The target is a DUF4303 domain-containing protein from Brevibacterium, and the sequence used here may be just one domain of it.

Target sequence: MTLTATLRDSFAAGFTQLTDCHDRGEVVGYGVCSDGDAHSLYLAAHTRTARDEQIAEDPEGAVDYVWTSDEWDLPHEDDAAVDLVLAANHAVEALDISNIDARRGLVWTTVVDVMAQLVEEGFFERSPDAIRVVLVTDGVDEAAQVG

The site comprises the target's N-terminus, the helix that follows it, and neighboring helix and loop residues from later in the chain. The binder is an antibody Fv, with each chain numbered sequentially as shown.

Starting design: VH: EVQLQESGPSLVKPSQTLSLTCSVTGDSVSSGNWSWIRKFPGNKLEYMGYISSYLLKFYHPSLKSRISITRDTSKNQHYLQLSSVTTEDTATYYCANSDLDYWGEGTLVTVSA VL: DIVLTQSPATLSVTPGDSVSLSCRASQSVYNLLHWYQQKSHESPRLLIKYANQLLSGIPSRFSGSGSGTDFTLSINSVETEDFGMYFCQQALDDLATFGGGTKLEIK

Here is the predicted structure of the unmutated complex.
């Protein structure tokens, strides 16, 4: 399986598991997050219930609760140690790229392309209100809404 | 111990639809990712596409308008359909898992009037 | 599209010779390059993953090297069972492309 196919299958499986206790229409955010050196990937998701509770408790933070995946509810603290994208992380670890900028570029563009492919394939159809973002967690980076 | 076996017609007329079946034993078709590959006369291999365990599909861009890959979990099979065939579609067709470490025996399909 | 060019197209040797088969990619595929063997009337068989990782059950006379655009499959002391076609395959993007193959034949 190619790098792109591995990530696509892994993200589909990981997002499905991450949100399995929720109706897909309740999900309002899907995120793929990376460390700054692109050595690991992880998923985040947000629910309407959790977002609305955050906004109700802190209306001035509403923009962050909508757009910033590190404020999102999923995974819960008890589940945070589980690697939902083990196959994707093994594939990224197998990359033999010593130049950090080249590594970040490949991983970032692959993740963005995969999220776009999942949109095209209809993976997110049952979450019509969800945003889809790719984020680097050790710095401010733009949200790439795909679709 | 995963085993794959292609079945279907060996001769198809131009403009018809080529339909092939891959029977899987030793694993569940619902938990795997399944590919079709063809080998043309002259030993050229072409990856045609796949279906994932989550029913995500990828097709070779040159085939996208006329290819369909599907599965039936109750029969433990997956399928290739290629519409509007021409003599250029004459090839040996293989089913495989998407890691390409388990392959069927292949089936020669000739497209001829 | 990533094009893989294999050379030579045909390599004629006697058993016991050592050989190297070349695969060149039109752009960097990093270490995401796999090698397959296909003997007459058989299905392709995966030999090497990620340029240099030999699969379990493959004889140690097979080895792979290279990264980026230039890759080599080496066979140390060819045996009669090794004759057949050898293909490289890029594993970077979804359009998994194969090289045109090298035929290893008896001299």
């Amino acid at each position: 399986m190619t790098l792109t196919a591995t990530l696509r299958d892994s993200f589909a499986a990981g997002f499905t598991q991450l949100t399995d206790c929720h109706d897909r229409g309740e999900v309002v955010g899907y995120g793929v997050c990376s460390d700054g050196d692109a050595h690991s990937l992880y998923l985040a998701a947000h629910t309407r219930t959790a977002r609305d509770e955050q906004i109700a408790e802190d209306p001035e933070g509403a923009v962050d609760y909508v757009w910033t995946s590190d404020e999102w509810d999923l995974p819960h603290e008890d589940d945070a140690a589980v690697d939902l994208v083990l196959a994707a992380n093994h594939a990224v670890e197998a990359l033999d790229i010593s130049n950090i900028d080249a590594r970040r570029g490949l991983v970032w563009t692959t993740v963005v392309d995969v999220m776009a492919q999942l949109v095209e394939e209809g993976f997110f159809e049952r979450s019509p209100d969800a945003i889809r973002v790719v984020l680097v967690t050790d710095g401010v980076d733009e949200a790439a809404q795909v679709g | 111990e995963v085993q794959l076996q292609e079945s279907g017609p060996s001769l198809v007329k131009p403009s018809q639809t080529l339909s092939l079946t891959c029977s899987v034993t030793g694993d569940s078709v619902s938990s795997g990712n399944w590919s079709w590959i063809r080998k043309f006369p002259g030993n050229k291999l072409e990856y045609m596409g796949y279906i994932s365990s989550y029913l995500l599909k990828f097709y070779h861009p040159s085939l996208k308008s006329r290819i369909s890959i599907t599965r039936d979990t109750s029969k433990n099979q997956h399928y290739l359909q290629l519409s509007s065939v021409t003599t250029e579609d004459t090839a040996t067709y293989y089913c495989a898992n998407s890691d390409l470490d388990y392959w069927g025996e292949g089936t020669l399909v000739t497209v001829s009037a | 599209d990533i094009v893989l060019t294999q050379s030579p197209a045909t390599l004629s040797v006697t058993p016991g010779d050592s050989v190297s088969l070349s695969c060149r990619a039109s752009q960097s595929v990093y270490n995401l390059l796999h090698w397959y063997q296909q003997k007459s009337h058989e299905s392709p068989r995966l030999l090497i993953k990620y340029a240099n990782q030999l699969l379990s059950g493959i004889p140690s006379r097979f080895s792979g090297s290279g990264s980026g655009t230039d890759f080599t499959l080496s066979i140390n002391s060819v045996e009669t069972e090794d004759f057949g076609m050898y293909f490289c395959q890029q594993a970077l993007d979804d359009l998994a492309t194969f090289g045109g193959g090298t035929k290893l034949e008896i001299k």

All structures and outcomes here are a model's predictions, and none has been measured in a laboratory. Each trial mutates the working design, meaning the best so far, and is compared with it.

## Trial 1: heavy-chain position 50

What does heavy-chain Y50R, in CDR-H2, do to the design? It ranks far lower and is dropped. Tyr50 rests against target Ala5 and hydrogen-bonds to target Arg8, whereas the arginine variant yields no reliable binding pose. New contacts therefore cannot be read, but losing the ring and putting a positive charge near Arg8 are both plausible costs.

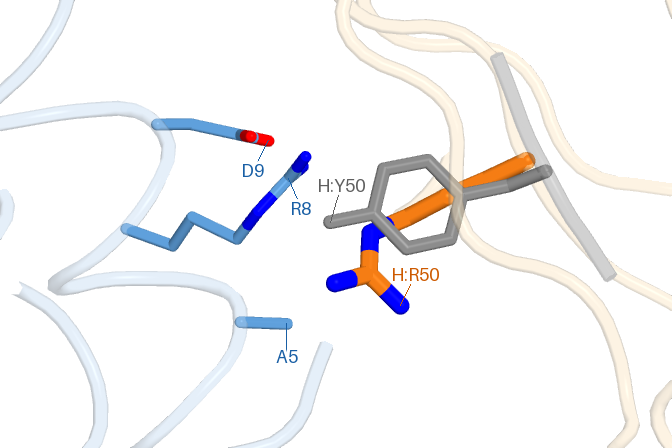
Heavy-chain Y50R near target Ala5, Arg8 and Asp9, with the old side chain in gray, the new one in orange and target residues in blue. These views use one predicted model apiece and draw its polar contacts as dashes; the text counts only contacts that most of the models share.

## Trial 2: light-chain position 96

How does light-chain A96T, in CDR-L3, fare? The ranking is essentially unchanged, so Ala96 stays. Alanine only grazes target Thr2, while the larger threonine packs against it. Light-chain Ala91 also meets Thr2, and heavy-chain Lys57 gains a backbone hydrogen bond to target Arg8. These extra contacts bring no evident benefit.

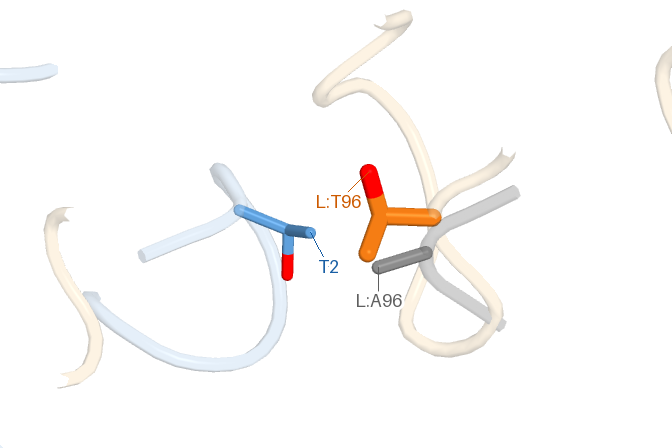
Light-chain A96T beside target Thr2.

## Trial 3: heavy-chain position 57

Does heavy-chain K57R, in CDR-H2, matter? It ranks about level with the working design and is not kept. Both side chains are positive, and both merely brush target Glu121. Neither forms a salt bridge, so the swap probably changes little that the target encounters.

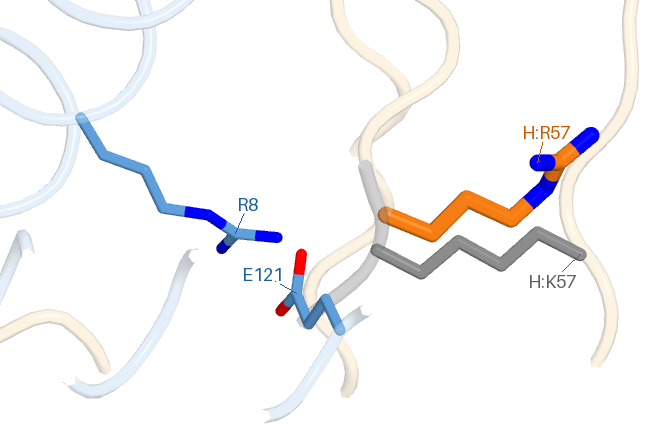
Heavy-chain K57R with target Arg8 and Glu121.

## Trial 4: a mutation in each chain

What happens when heavy-chain K57D is combined with light-chain D93T, in CDR-L3? The pair is computed to be favorable, and both mutations enter the working design.

Heavy-chain Asp57 makes a backbone hydrogen bond to target Arg8, although its charge lies near the like charge of target Glu121. Light-chain residue 93 trades a backbone hydrogen bond to target Thr2 for a hydrogen bond to target Thr4. Next door, light-chain Asp94 loses its packing on Thr4 and its salt bridge with Arg8. These mixed changes do not clearly explain the gain, and neither mutation can be credited alone.

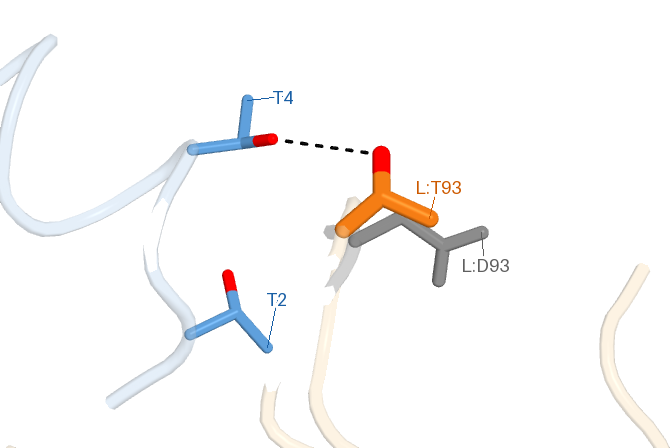
Light-chain D93T with target Thr2 and Thr4.

## Trial 5: light-chain position 94

What is the effect of light-chain D94T, in CDR-L3? The design ranks higher, and Thr94 is carried forward. Asp94 offers a backbone hydrogen bond to target Thr2, whereas threonine packs on target Ala5 and hydrogen-bonds to target Gln117. With both a methyl and a hydroxyl, it seems suited to this partly nonpolar, partly polar spot.

Elsewhere, heavy-chain Asp99 regains a hydrogen bond to the target Met1 backbone, and light-chain Ala91 and Thr93 engage Thr2. Some light-chain contacts with target Ala94, Asp96 and Leu106 are lost, so the grip appears to shift toward the N-terminus.

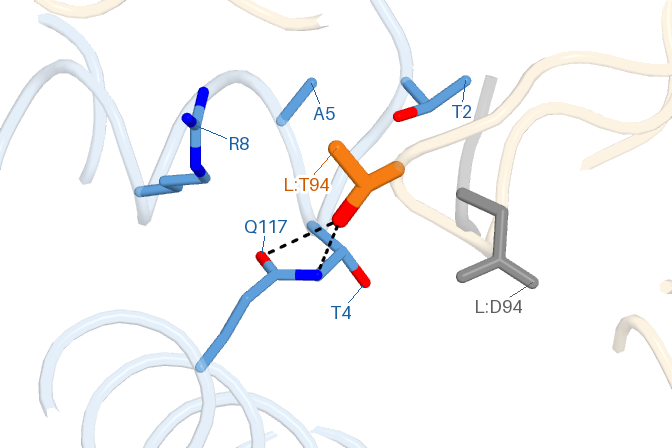
Light-chain D94T among target Thr2, Thr4, Ala5, Arg8 and Gln117.

## Trial 6: heavy-chain position 54

Where does heavy-chain Y54N, in CDR-H2, leave the design? The mutation is computed to be favorable and is adopted. Tyr54 lies against target Ala13 and Thr16. Asparagine keeps the Ala13 contact, gives up Thr16, and both packs against and hydrogen-bonds to target Asp9. Supplying a donor to that carboxylate probably outweighs the loss of the ring.

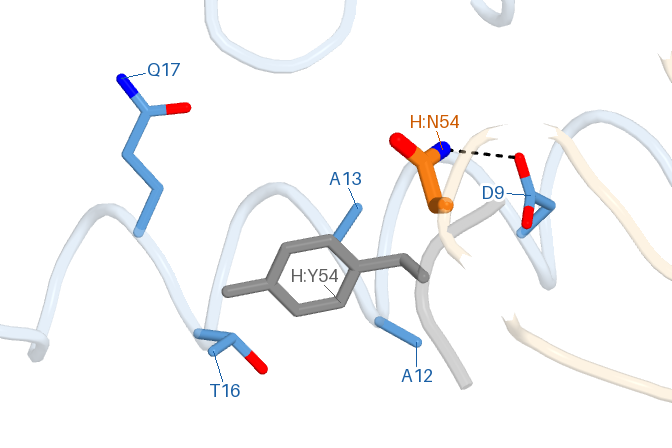
Heavy-chain Y54N alongside target Asp9, Ala12, Ala13, Thr16 and Gln17.

## Trial 7: light-chain position 92

How does light-chain L92H, in CDR-L3, compare? It ranks lower, so Leu92 remains. Both residues make the same backbone hydrogen bonds to target Thr4. Histidine adds packing on target Leu106, as does light-chain Leu32, while heavy-chain Asn54 stops packing on target Asp9. The contacts do not readily account for the decline, though a polar ring may suit the neighborhood of Leu106 less well than leucine does.

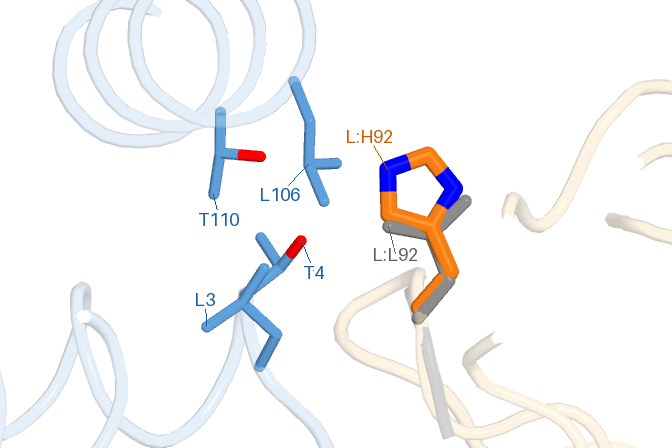
Light-chain L92H near target Leu3, Thr4, Leu106 and Thr110.

## Trial 8: light-chain position 94

What follows from light-chain T94D, which restores the starting residue? This is computed to be strongly unfavorable, and Thr94 is retained. Aspartate still hydrogen-bonds to target Gln117, but it packs on target Thr4 instead of Ala5 and Gln117. Among other shifts, heavy-chain Asp99 loses its bond to target Met1, and light-chain Ala91 leaves target Thr2.

Together with trial 5, this suggests that the Gln117 hydrogen bond is not enough. Threonine's neutral, branched side chain probably helps seat the surrounding loops as well.

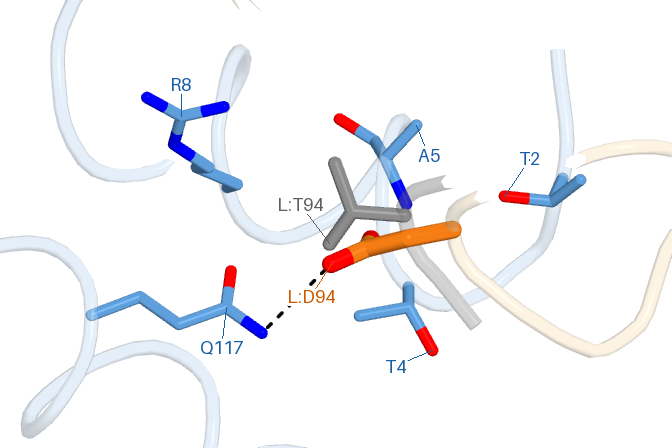
Light-chain T94D among target Thr2, Thr4, Ala5, Arg8 and Gln117.

## Trial 9: heavy-chain position 99

What comes of heavy-chain D99L, in CDR-H3? The variant ranks much lower and is discarded. Asp99 hydrogen-bonds to the backbone of target Met1, while leucine has no side-chain acceptor and scarcely reaches that residue. Heavy-chain Leu56 also loses contact with target Asp9. A carboxylate is a natural partner for the amino end of a chain, which may explain why a hydrophobic replacement costs so much.

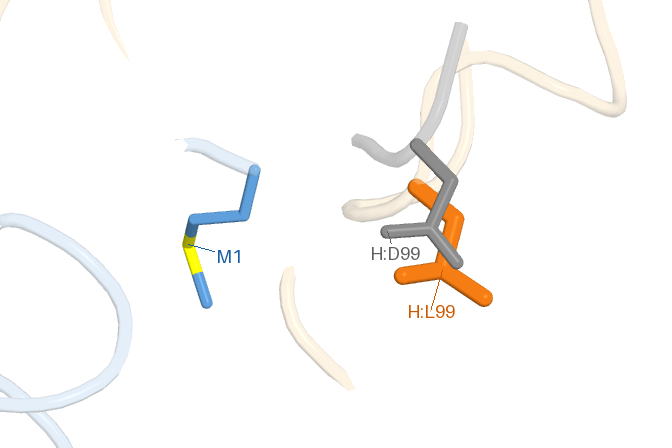
Heavy-chain D99L next to target Met1.

## Trial 10: heavy-chain position 50

What does heavy-chain Y50N, in CDR-H2, do? It is computed to be highly unfavorable, leaving Tyr50 in place. Tyrosine now packs on target Met1 and Ala5 and hydrogen-bonds to Arg8. The shorter asparagine holds no consistent contact, and heavy-chain Leu56 again parts from target Asp9. Since long, charged arginine and short, neutral asparagine both fare badly, the position seems to need tyrosine's combination of a broad ring and a far-reaching hydroxyl.

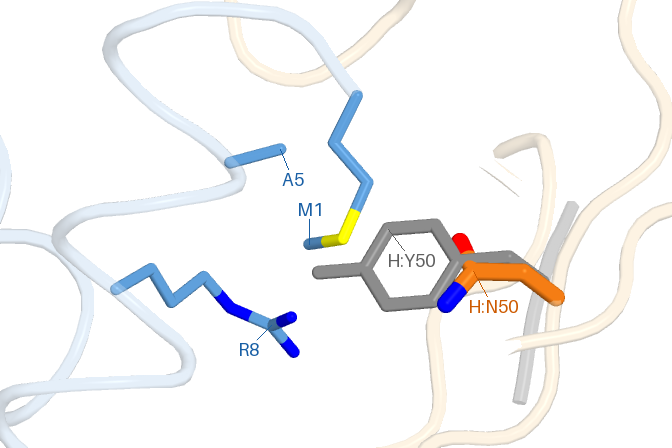
Heavy-chain Y50N with target Met1, Ala5 and Arg8.

## Trial 11: a mutation in each chain

How do heavy-chain N54R and light-chain L32I, in CDR-L1, perform together? They leave the ranking about where it was, and neither is adopted. Heavy-chain Arg54 still packs on target Asp9 and Ala13, and turns the Asp9 hydrogen bond into a salt bridge. Light-chain Ile32 keeps target Leu3 and adds Leu95 and Leu106, while heavy-chain Leu55 picks up target Asp9, Ala12 and Ala13.

The richer contacts do not translate into a gain. Each mutation could be neutral, or one could offset the other.

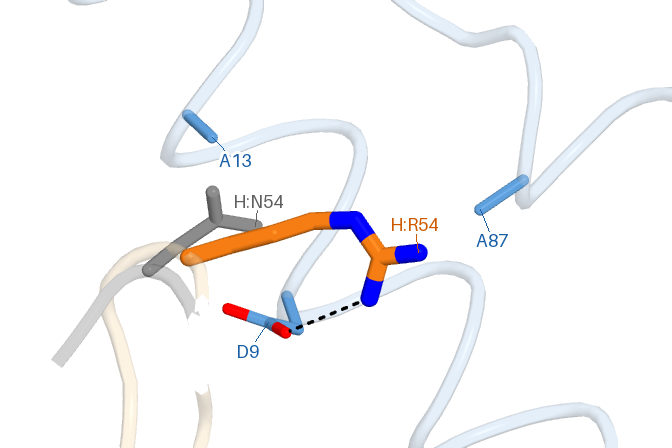
Heavy-chain N54R with target Asp9, Ala13 and Ala87.

## Trial 12: heavy-chain position 33

Does heavy-chain N33D, in CDR-H1, change the ranking? Hardly at all, and Asn33 stays. The two residues have nearly the same shape, and both pack on target Met1. Aspartate brings a negative charge close to target Asp9 without an evident penalty, perhaps because shape matters more than charge here.

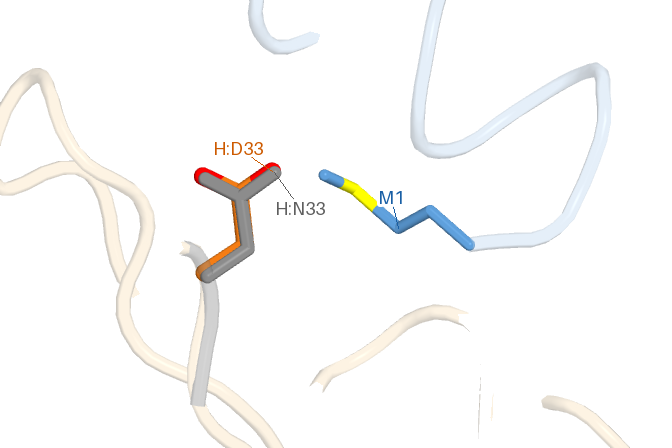
Heavy-chain N33D beside target Met1.

## Trial 13: light-chain position 93

What happens with light-chain T93D, a return to the starting residue? The two designs rank about equally, and Thr93 is kept. Either residue hydrogen-bonds to target Thr2 through its backbone, which would explain the indifference to side chain. This hints that heavy-chain K57D mattered in trial 4, but the design has changed since then, so the credit remains uncertain.

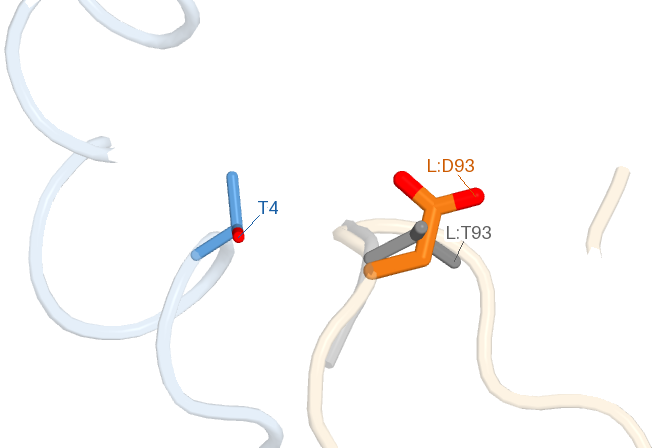
Light-chain T93D near target Thr4.

## Trial 14: light-chain position 53

How does light-chain Q53L, in CDR-L2, turn out? It is computed to be roughly neutral and is not taken up. Neither glutamine nor leucine makes lasting contact with the target, so the added hydrophobic surface apparently has nothing to pack against.

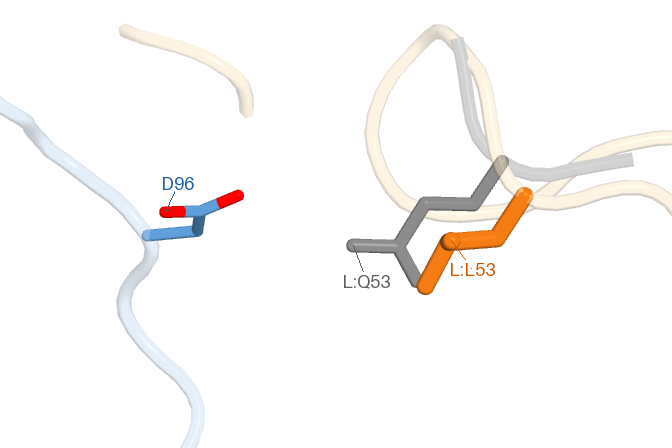
Light-chain Q53L with target Asp96.

## The resulting design

The best design is the one from trial 6, carrying heavy-chain Y54N and K57D and light-chain D93T and D94T. It ranks far higher than the start, and its interface is predicted with confidence.

Its sequence: VH: EVQLQESGPSLVKPSQTLSLTCSVTGDSVSSGNWSWIRKFPGNKLEYMGYISSNLLDFYHPSLKSRISITRDTSKNQHYLQLSSVTTEDTATYYCANSDLDYWGEGTLVTVSA VL: DIVLTQSPATLSVTPGDSVSLSCRASQSVYNLLHWYQQKSHESPRLLIKYANQLLSGIPSRFSGSGSGTDFTLSINSVETEDFGMYFCQQALTTLATFGGGTKLEIK

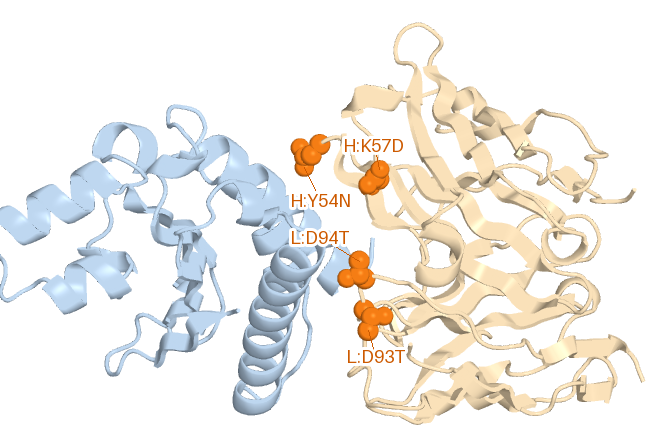
The whole final complex, with the target in pale blue, the binder in pale orange and side chains that differ from the start as orange spheres.

## What this target wants

The predictions favor a binder that holds the target's N-terminus and first helix with both chains. In the heavy chain, they favor tyrosine at 50, spanning target Met1, Ala5 and Arg8, and aspartate at 99, meeting the Met1 backbone. Position 54 does well with a hydrogen-bond donor for target Asp9, such as asparagine.

In the light chain, residues 91 to 93 hold target Thr2 to Thr4 largely through backbone hydrogen bonds. Leucine is preferred to histidine at 92, while 93 accepts threonine or aspartate. Position 94 favors small, neutral threonine against target Ala5 and Gln117.

The changes most strongly disfavored are arginine or asparagine at heavy-chain 50, leucine at heavy-chain 99 and aspartate at light-chain 94. The swaps tried at heavy-chain 33 and light-chain 53 and 96 offer little, and added contacts alone do not reliably improve the prediction.